A binder to this phosphodiesterase from Actinomycetota faces a chemically mixed site. Exposed hydrophobic side chains lie among tyrosines, arginines and acidic residues, so covering the greasy surface also risks taking water away from charged groups. The binder here is a nanobody, with residues numbered sequentially along each chain. All structures and effects on binding are computed, not measured, and reflect how a structure prediction model judges the interface.

Target: MPDNPARSAQAATDLWSDVERSGYYPELMADALRAAIGSDDILAHVVHQETTIDDDMGIRRHVTVLVATPARLVVCHTDEHPPAEGHPYPHATTTTEVVPISRITSVALTTTVANPAAYVPGAACREATLVIGWGAVGHLDLEPASCGDENCEADHGYTGTMSADDLSLRVSEDGDGPAVVAQVLHFAGVVSEAASRART

Starting nanobody: QVQLVESGGGMVQPGGSLRLSCAASGFTSSNYIDSWVRRAPGKGPEWVSDINSDGSGIWYADSVKGRFTISRDNAKNTLYLQMNSLKPEDTALYYCARGEPNPYPPEYHWGQGTQVTVSS

Computed backbone of the complex, before any changes:
């Protein structure tokens, strides 16, 4: 938890500057983020943009903002949608998920190094994948249990598996720039530390 | 009245380079995103790269990271794609597109495409 007001103010300024620079929906995203962050200090953030294209040549941009506070993980995602029934204009939806830090069960960070024989200690990471789990979405795949007898008509109930992978984000220096990769690395450390403290 | 015109395509050997241009005319908006999209023979479209109107935001698909560079010259109203270390997989018809978020619905305006062929 930061106890330096100047550092906390700079962290907030950095977040809003990156949201503005994203170029899509900065005021919309800022409103959603302020509501989700409340009065909490901002410990770290990531702003990531991805573009996809449909088979019908529809270009879609996806903006994801992650914010860590001492109490919460905020995941904010904005999508643009074409006009639809009841919506004569394109519209945007912003989905904000707020996860208590105490619910975070795992933080996995995968980094990729090219040419490991030439690696030097402290070299900049070129690609990172961040996976954070909190089990908020239990993916329970149910299927009928069986006794292995295909002629058995008895009800054996159900069996299932659970998944806890709730956030996955991949960034690279070449595609997103070194600043975004650095944000993801720092964010992972901040969330991991905060989750560890909340357990104790 | 608005128009996007690609140029600079051609044949090149693997490992070679090409620079594509996209000249824009008739547009009045100052807030837009320019894109390069490609369509390889027998495949669906693939987004390649974006750049915003002031050049401060630039994004690439994984398949071209480190090899392609998008840029713009706003004095000439021209978008560029520098393609280095070309592979046979880069063979495609390359389009530029401009998306304007205002007015809605956002309409993408497309060029005619320029062919890039990478072969020995």
């Amino acid at each position: 938890m930061p106890d330096n007001p100047a550092r906390s103010a700079q962290a907030a300024t950095d977040l809003w500057s990156d949201v503005e620079r994203s170029g899509y929906y900065p005021e919309l995203m800022a409103d959603a983020l302020r509501a989700a962050i409340g009065s909490d200090d901002i410990l770290a953030h990531v702003v990531h943009q991805e573009t996809t294209i449909d088979d019908d040549m529809g270009i879609r941009r996806h903006v994801t903002v992650l914010v860590a506070t001492p109490a919460r993980l905020v995941v904010c995602h904005t999508d643009e949608h074409p006009p639809a029934e009841g919506h004569p204009y394109p519209h945007a939806t912003t989905t904000t998920e707020v996860v208590p830090i105490s619910r975070i069960t795992s933080v996995a960070l995968t980094t990729t190094v090219a040419n490991p024989a030439a690696y030097v200690p402290g070299a900049a990471c070129r690609e990172a994948t961040l996976v954070i789990g909190w089990g908020a979405v239990g993916h329970l795949d149910l299927e009928p249990a069986s006794c292995g007898d295909e002629n058995c008509e008895a009800d054996h109930g159900y069996t299932g598996t659970m998944s806890a992978d709730d956030l996955s984000l991949r960034v690279s220096e070449d595609g997103d720039g070194p600043a975004v990769v650095a944000q993801v690395l720092h964010f992972a450390g901040v969330v991991s530390e905060a989750a560890s403290r909340a357990r104790t | 009245q608005v128009q996007l015109v690609e140029s600079g395509g051609g044949m090149v050997q693997p490992g070679g380079s090409l620079r594509l241009s996209c000249a824009a005319s008739g547009f009045t908006s100052s807030n837009y995103i320019d894109s390069w999209v490609r369509r390889a023979p027998g495949k669906g479209p693939e987004w390649v790269s974006d750049i915003n109107s002031d050049g401060s935001g630039i994004w690439y698909a994984d398949s071209v990271k480190g090899r392609f560079t998008i840029s713009r010259d706003n004095a000439k109203n021209t978008l560029y794609l520098q393609m280095n270390s070309l592979k046979p997989e880069d063979t495609a018809l390359y389009y530029c597109a401009r998306g304007e978020p205002n007015p809605y619905p956002p309409e993408y305006h497309w060029g005619q495409g320029t062919q890039v062929t990478v072969s020995s």

At the start, nanobody framework residues V37, P45, W47 and W110 cover a hydrophobic patch formed by target I53, M57 and I59. In CDR1, I33 rests against target Y24 and R61, while D50 in CDR2 forms a hydrogen bond with target T51 and a salt bridge with R61. Each variant is compared with the working design, the best sequence so far.

## Variant 1: D50→Y

With D50→Y in CDR2, the design ranks far worse. The model cannot place the nanobody reliably, so there are no new contacts to interpret. Tyrosine removes the charge that pairs with target R61 and may also be too bulky beside T51.

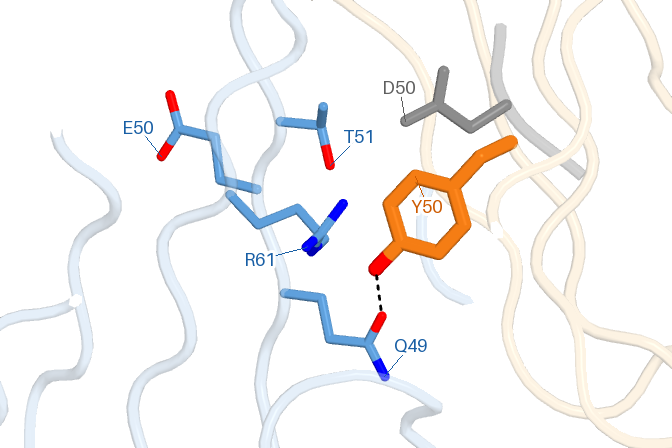
D50→Y near target Q49, T51 and R61, with the old side chain gray, the new one orange and target residues blue. In every panel, a dashed line is a polar contact in that particular model; only those that persist from model to model count as bonds in the text.

## Variant 2: D50→E

D50→E leaves the ranking about level. Glutamate preserves the links to target T51 and R61 and adds a hydrogen bond to Q49. A longer acid apparently fits without offering an advantage, so D50 stays.

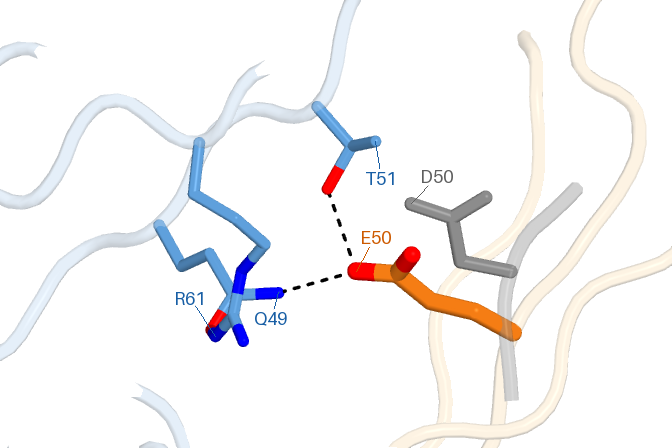
D50→E beside target Q49, T51 and R61.

## Variant 3: P106→A/Y108→L

The CDR3 pair P106→A/Y108→L ranks about the same and is not kept. Alanine gives up proline's marginal contact with target P90, while leucine takes over tyrosine's place against I59. Elsewhere, binder S35 gains a hydrogen bond to target R61 and binder I33 leaves target Y24, shifts that may offset each other.

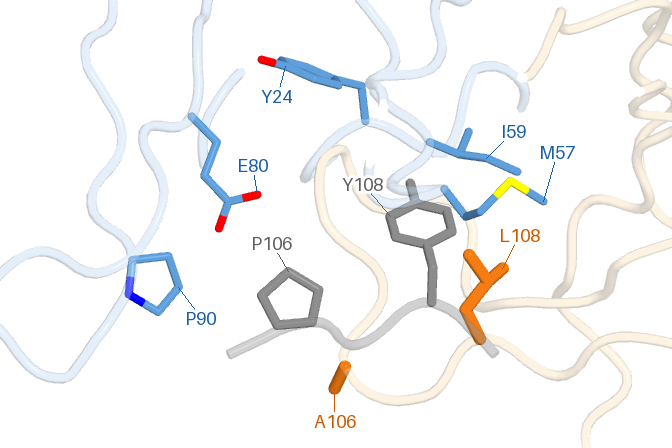
P106→A/Y108→L with target Y24, M57, I59, E80 and P90.

## Variant 4: S35→G/Y104→I

The modelled interaction gets weaker with S35→G/Y104→I. In the working design, S35 in CDR1 grazes target I59, and Y104 in CDR3 lies against target Y89. The variant has no dependable placement, so added flexibility and the missing aromatic ring both remain possible causes.

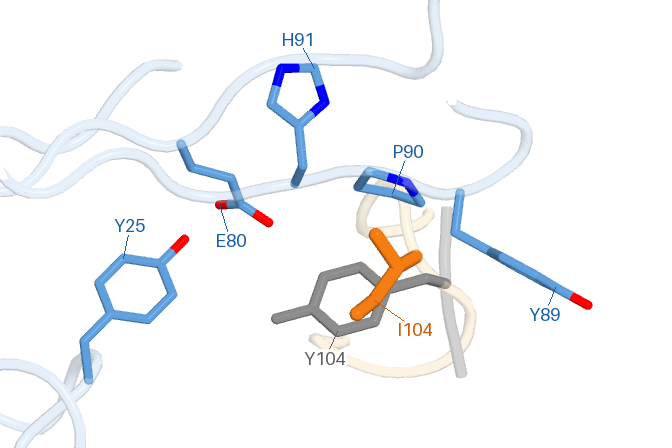
Y104→I near target Y25, Y89 and P90, with the variant laid onto the earlier design's pose.

## Variant 5: D50→W

D50→W ranks far worse, and the model settles on no trustworthy arrangement. Both aromatic replacements fare badly where glutamate is tolerated, suggesting that this position needs a negative charge, modest bulk, or both.

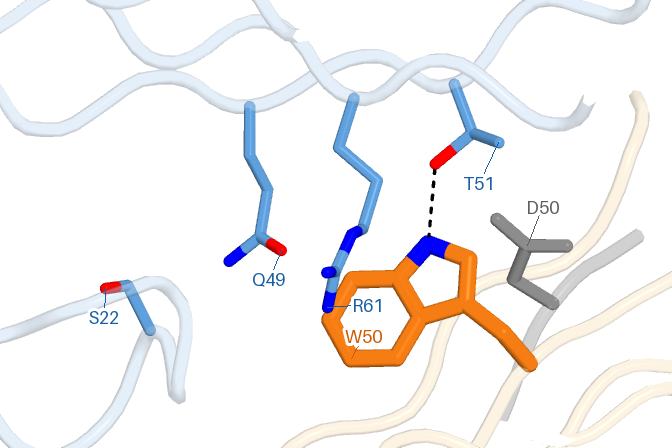
D50→W among target S22, Q49, T51 and R61.

## Variant 6: N52→R/S56→V

In CDR2, N52→R/S56→V makes little difference to the ranking. The new arginine hydrogen-bonds to the backbone of target R21, but also brings two positive charges together. Meanwhile, binder position 56 loses its backbone hydrogen bond with that residue. Gains and costs plausibly cancel, and the starting sequence remains the working design.

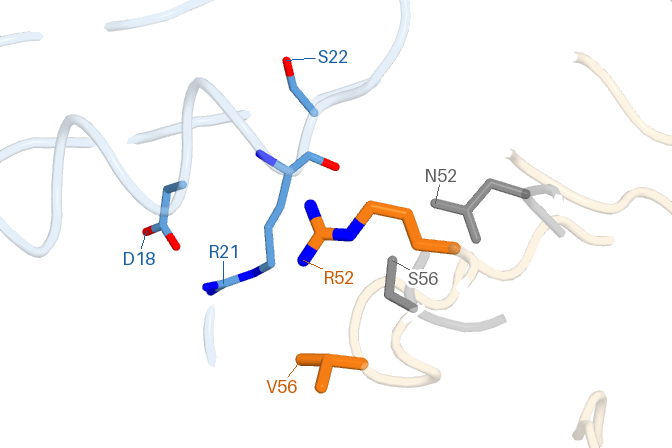
N52→R/S56→V near target D18, R21 and S22.

## Variant 7: P106→I

P106→I in CDR3 strengthens the modelled interaction. Proline only skims target P90, whereas isoleucine nestles against target Y24 and Y25. Binder Y108 also gains a hydrogen bond to target R61, though binder I33 loses target Y24. A branched hydrocarbon suits aromatic surfaces, and the alanine tried earlier is probably too short to reach them. I106 is carried forward.

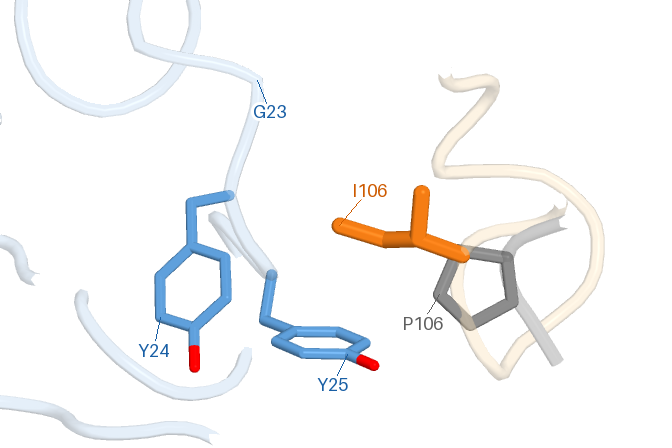
P106→I beside target G23, Y24 and Y25, with the old binder laid onto the new pose.

## Variant 8: P105→L/Y108→D

Adding P105→L/Y108→D in CDR3 gives a design that ranks better. Leucine contacts target P90, as proline does. Aspartate stays against target I59 and replaces tyrosine's hydrogen bond to R61 with a salt bridge. That charge pairing is the likelier explanation, although neither change is tested alone. Both enter the working design.

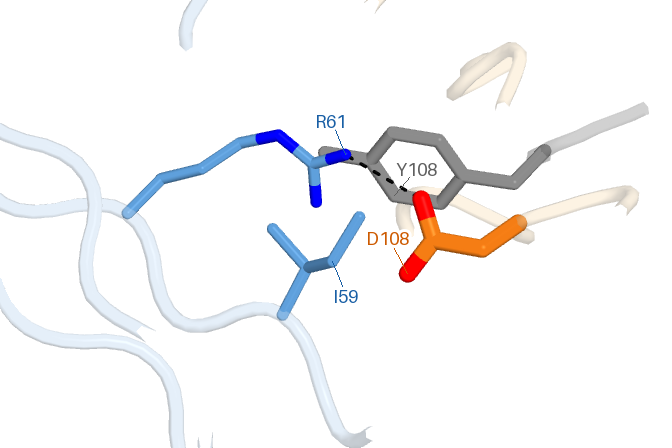
Y108→D with target I59 and R61.

## Variant 9: I33→M/P101→L

With I33→M/P101→L, the modelled interaction gets stronger. By now I33 in CDR1 only brushes target S22 and G23, and the longer, flexible methionine reaches Y24. In CDR3, leucine makes light contact with target G23, where proline has no consistent partner. Fuller coverage of this target loop may account for the gain, and both changes are kept.

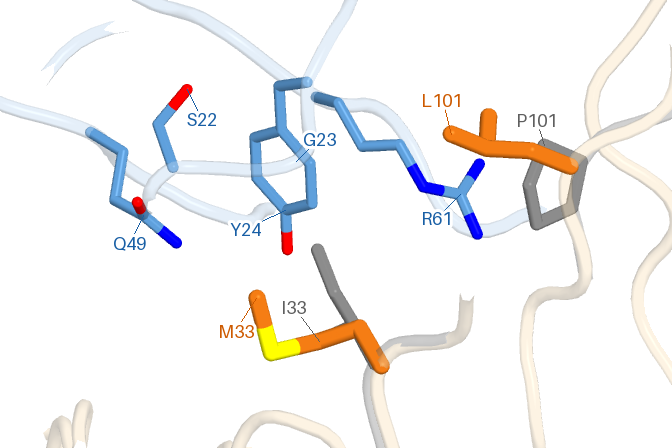
I33→M/P101→L near target S22, G23 and Y24.

## Variant 10: M33→V/I106→P

M33→V/I106→P ranks far worse. Valine falls short of target Y24, and proline gives up isoleucine's contacts with target Y25 and R61. The result agrees with the earlier benefit of I106, but the loss cannot be divided between the two changes.

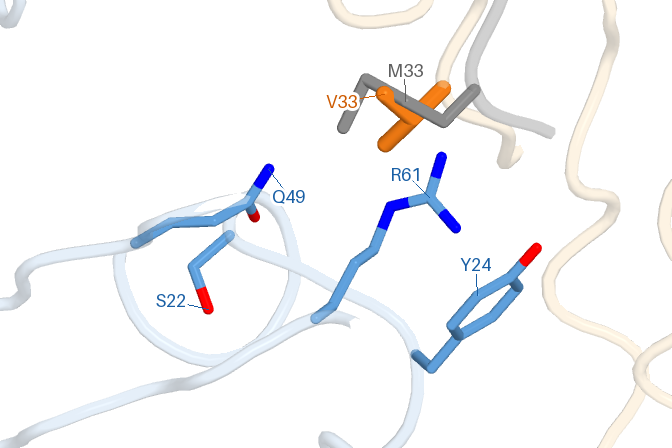
M33→V with target S22, Y24, Q49 and R61.

## Variant 11: W59→Q/I106→Q

Two glutamines, W59→Q/I106→Q, make the modelled interaction much weaker. In CDR2, Q59 still lies against target Q49 and adds hydrogen bonds to its backbone and to target D176. However, binder Q106 leaves target Y25 and R61, and binder M33 and D50 lose target Y24. The new polar contacts apparently cannot make up for the lost packing.

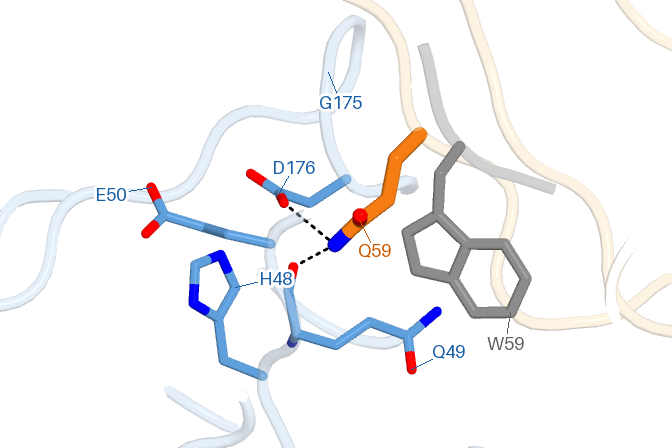
W59→Q near target Q49, G175 and D176.

## Variant 12: S56→E/P103→S/L105→P

The triple change S56→E/P103→S/L105→P ranks better. In CDR2, glutamate turns a faint contact with target R21 into a salt bridge, and binder D54 pairs with the same arginine. In CDR3, S103 edges up to target Y25, and the restored P105 meets target P90, from which leucine has drifted. Binder L101 and Y104 also settle against target Y24 and Y25, respectively. Charge pairing and a better-seated loop could both contribute, and all three changes are carried forward.

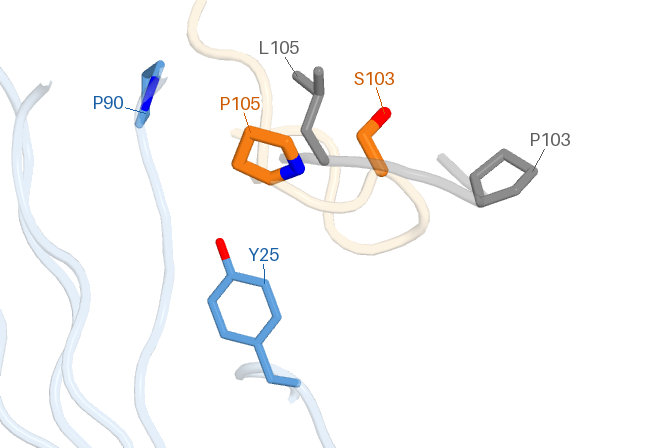
P103→S/L105→P with target Y25 and P90.

## Variant 13: L101→Y/Y104→I

The modelled interaction weakens sharply with L101→Y/Y104→I in CDR3. Y101 keeps leucine's contacts with target G23 and Y24 and extends to R61, but binder M33 and D50 lose target Y24, perhaps through crowding. I104 retains little of tyrosine's contact with target Y25, and its side chain cannot hydrogen-bond to E27. Either change could be responsible.

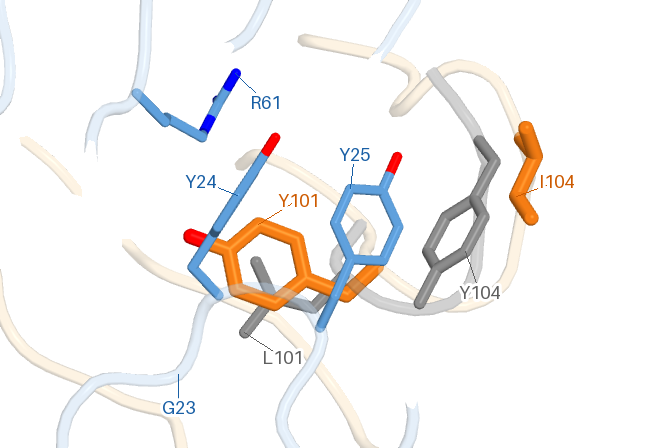
L101→Y/Y104→I near target G23, Y24, Y25 and R61, with the old binder laid onto the new pose.

## Variant 14: M33→V/L101→I/I106→A

M33→V/L101→I/I106→A ranks far below the working design. Valine loses target Y24, and isoleucine shifts from target G23 and Y24 to P26. Alanine hardly reaches target Y25, losing both the backbone hydrogen bond there and the contact with R61. All three replacements are hydrophobic, which suggests that length and shape matter too.

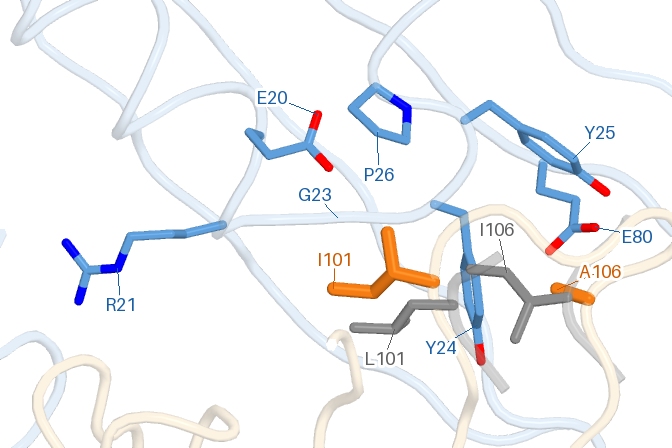
L101→I/I106→A with target G23, Y24, Y25 and P26.

## Variant 15: I106→E/D108→M

With I106→E/D108→M, the modelled interaction becomes far weaker. Glutamate abandons isoleucine's contacts with target Y25 and R61 and lands near the similarly charged target E80. Methionine still touches target I59 but cannot form aspartate's salt bridge with R61. Binder D50 pairs with that arginine instead, without rescuing the design. Net charge is unchanged, so the placement of acidic and hydrophobic groups appears to be what counts.

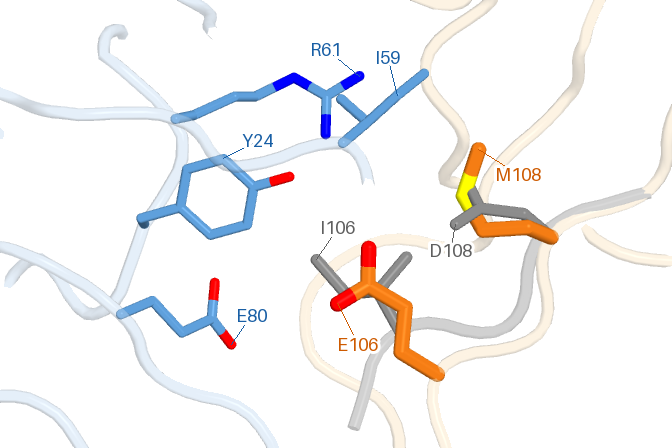
I106→E/D108→M near target Y24, I59, R61 and E80, with the old binder laid onto the new pose.

## The resulting design

Variant 12 is the best overall and ranks far better than the start, with a confidently predicted interface. It carries I33→M/S56→E/P101→L/P103→S/P106→I/Y108→D.

Final nanobody: QVQLVESGGGMVQPGGSLRLSCAASGFTSSNYMDSWVRRAPGKGPEWVSDINSDGEGIWYADSVKGRFTISRDNAKNTLYLQMNSLKPEDTALYYCARGELNSYPIEDHWGQGTQVTVSS

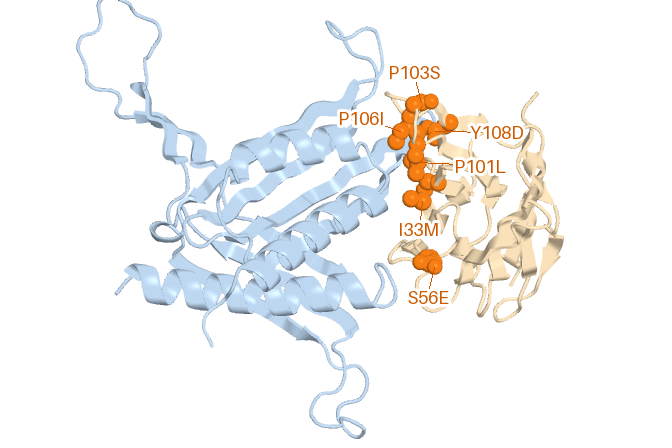
The final complex, with the target pale blue, the binder pale orange and side chains that differ from the start as orange spheres.

The predictions favor a binder that covers target Y24 and Y25 with side chains of sufficient reach: M33, L101, I106 and the aromatic Y104, which also hydrogen-bonds to target E27. Of these, only I106 has its benefit isolated by a single change. The nanobody's hydrophobic framework residues, never varied here, cover target I53, M57 and I59.

Around this packing, the predictions favor acids facing arginines, with binder D108 at target R61 and binder D54 and E56 at target R21. Binder position 50 accepts either acid in the starting design, and its aspartate ends up hydrogen-bonded to target Y24 and T51.

The clearest thing to avoid is a large aromatic at binder position 50. Combined changes also argue against valine at 33, isoleucine at 104, and small or polar residues at 106, including an acid that would sit near target E80.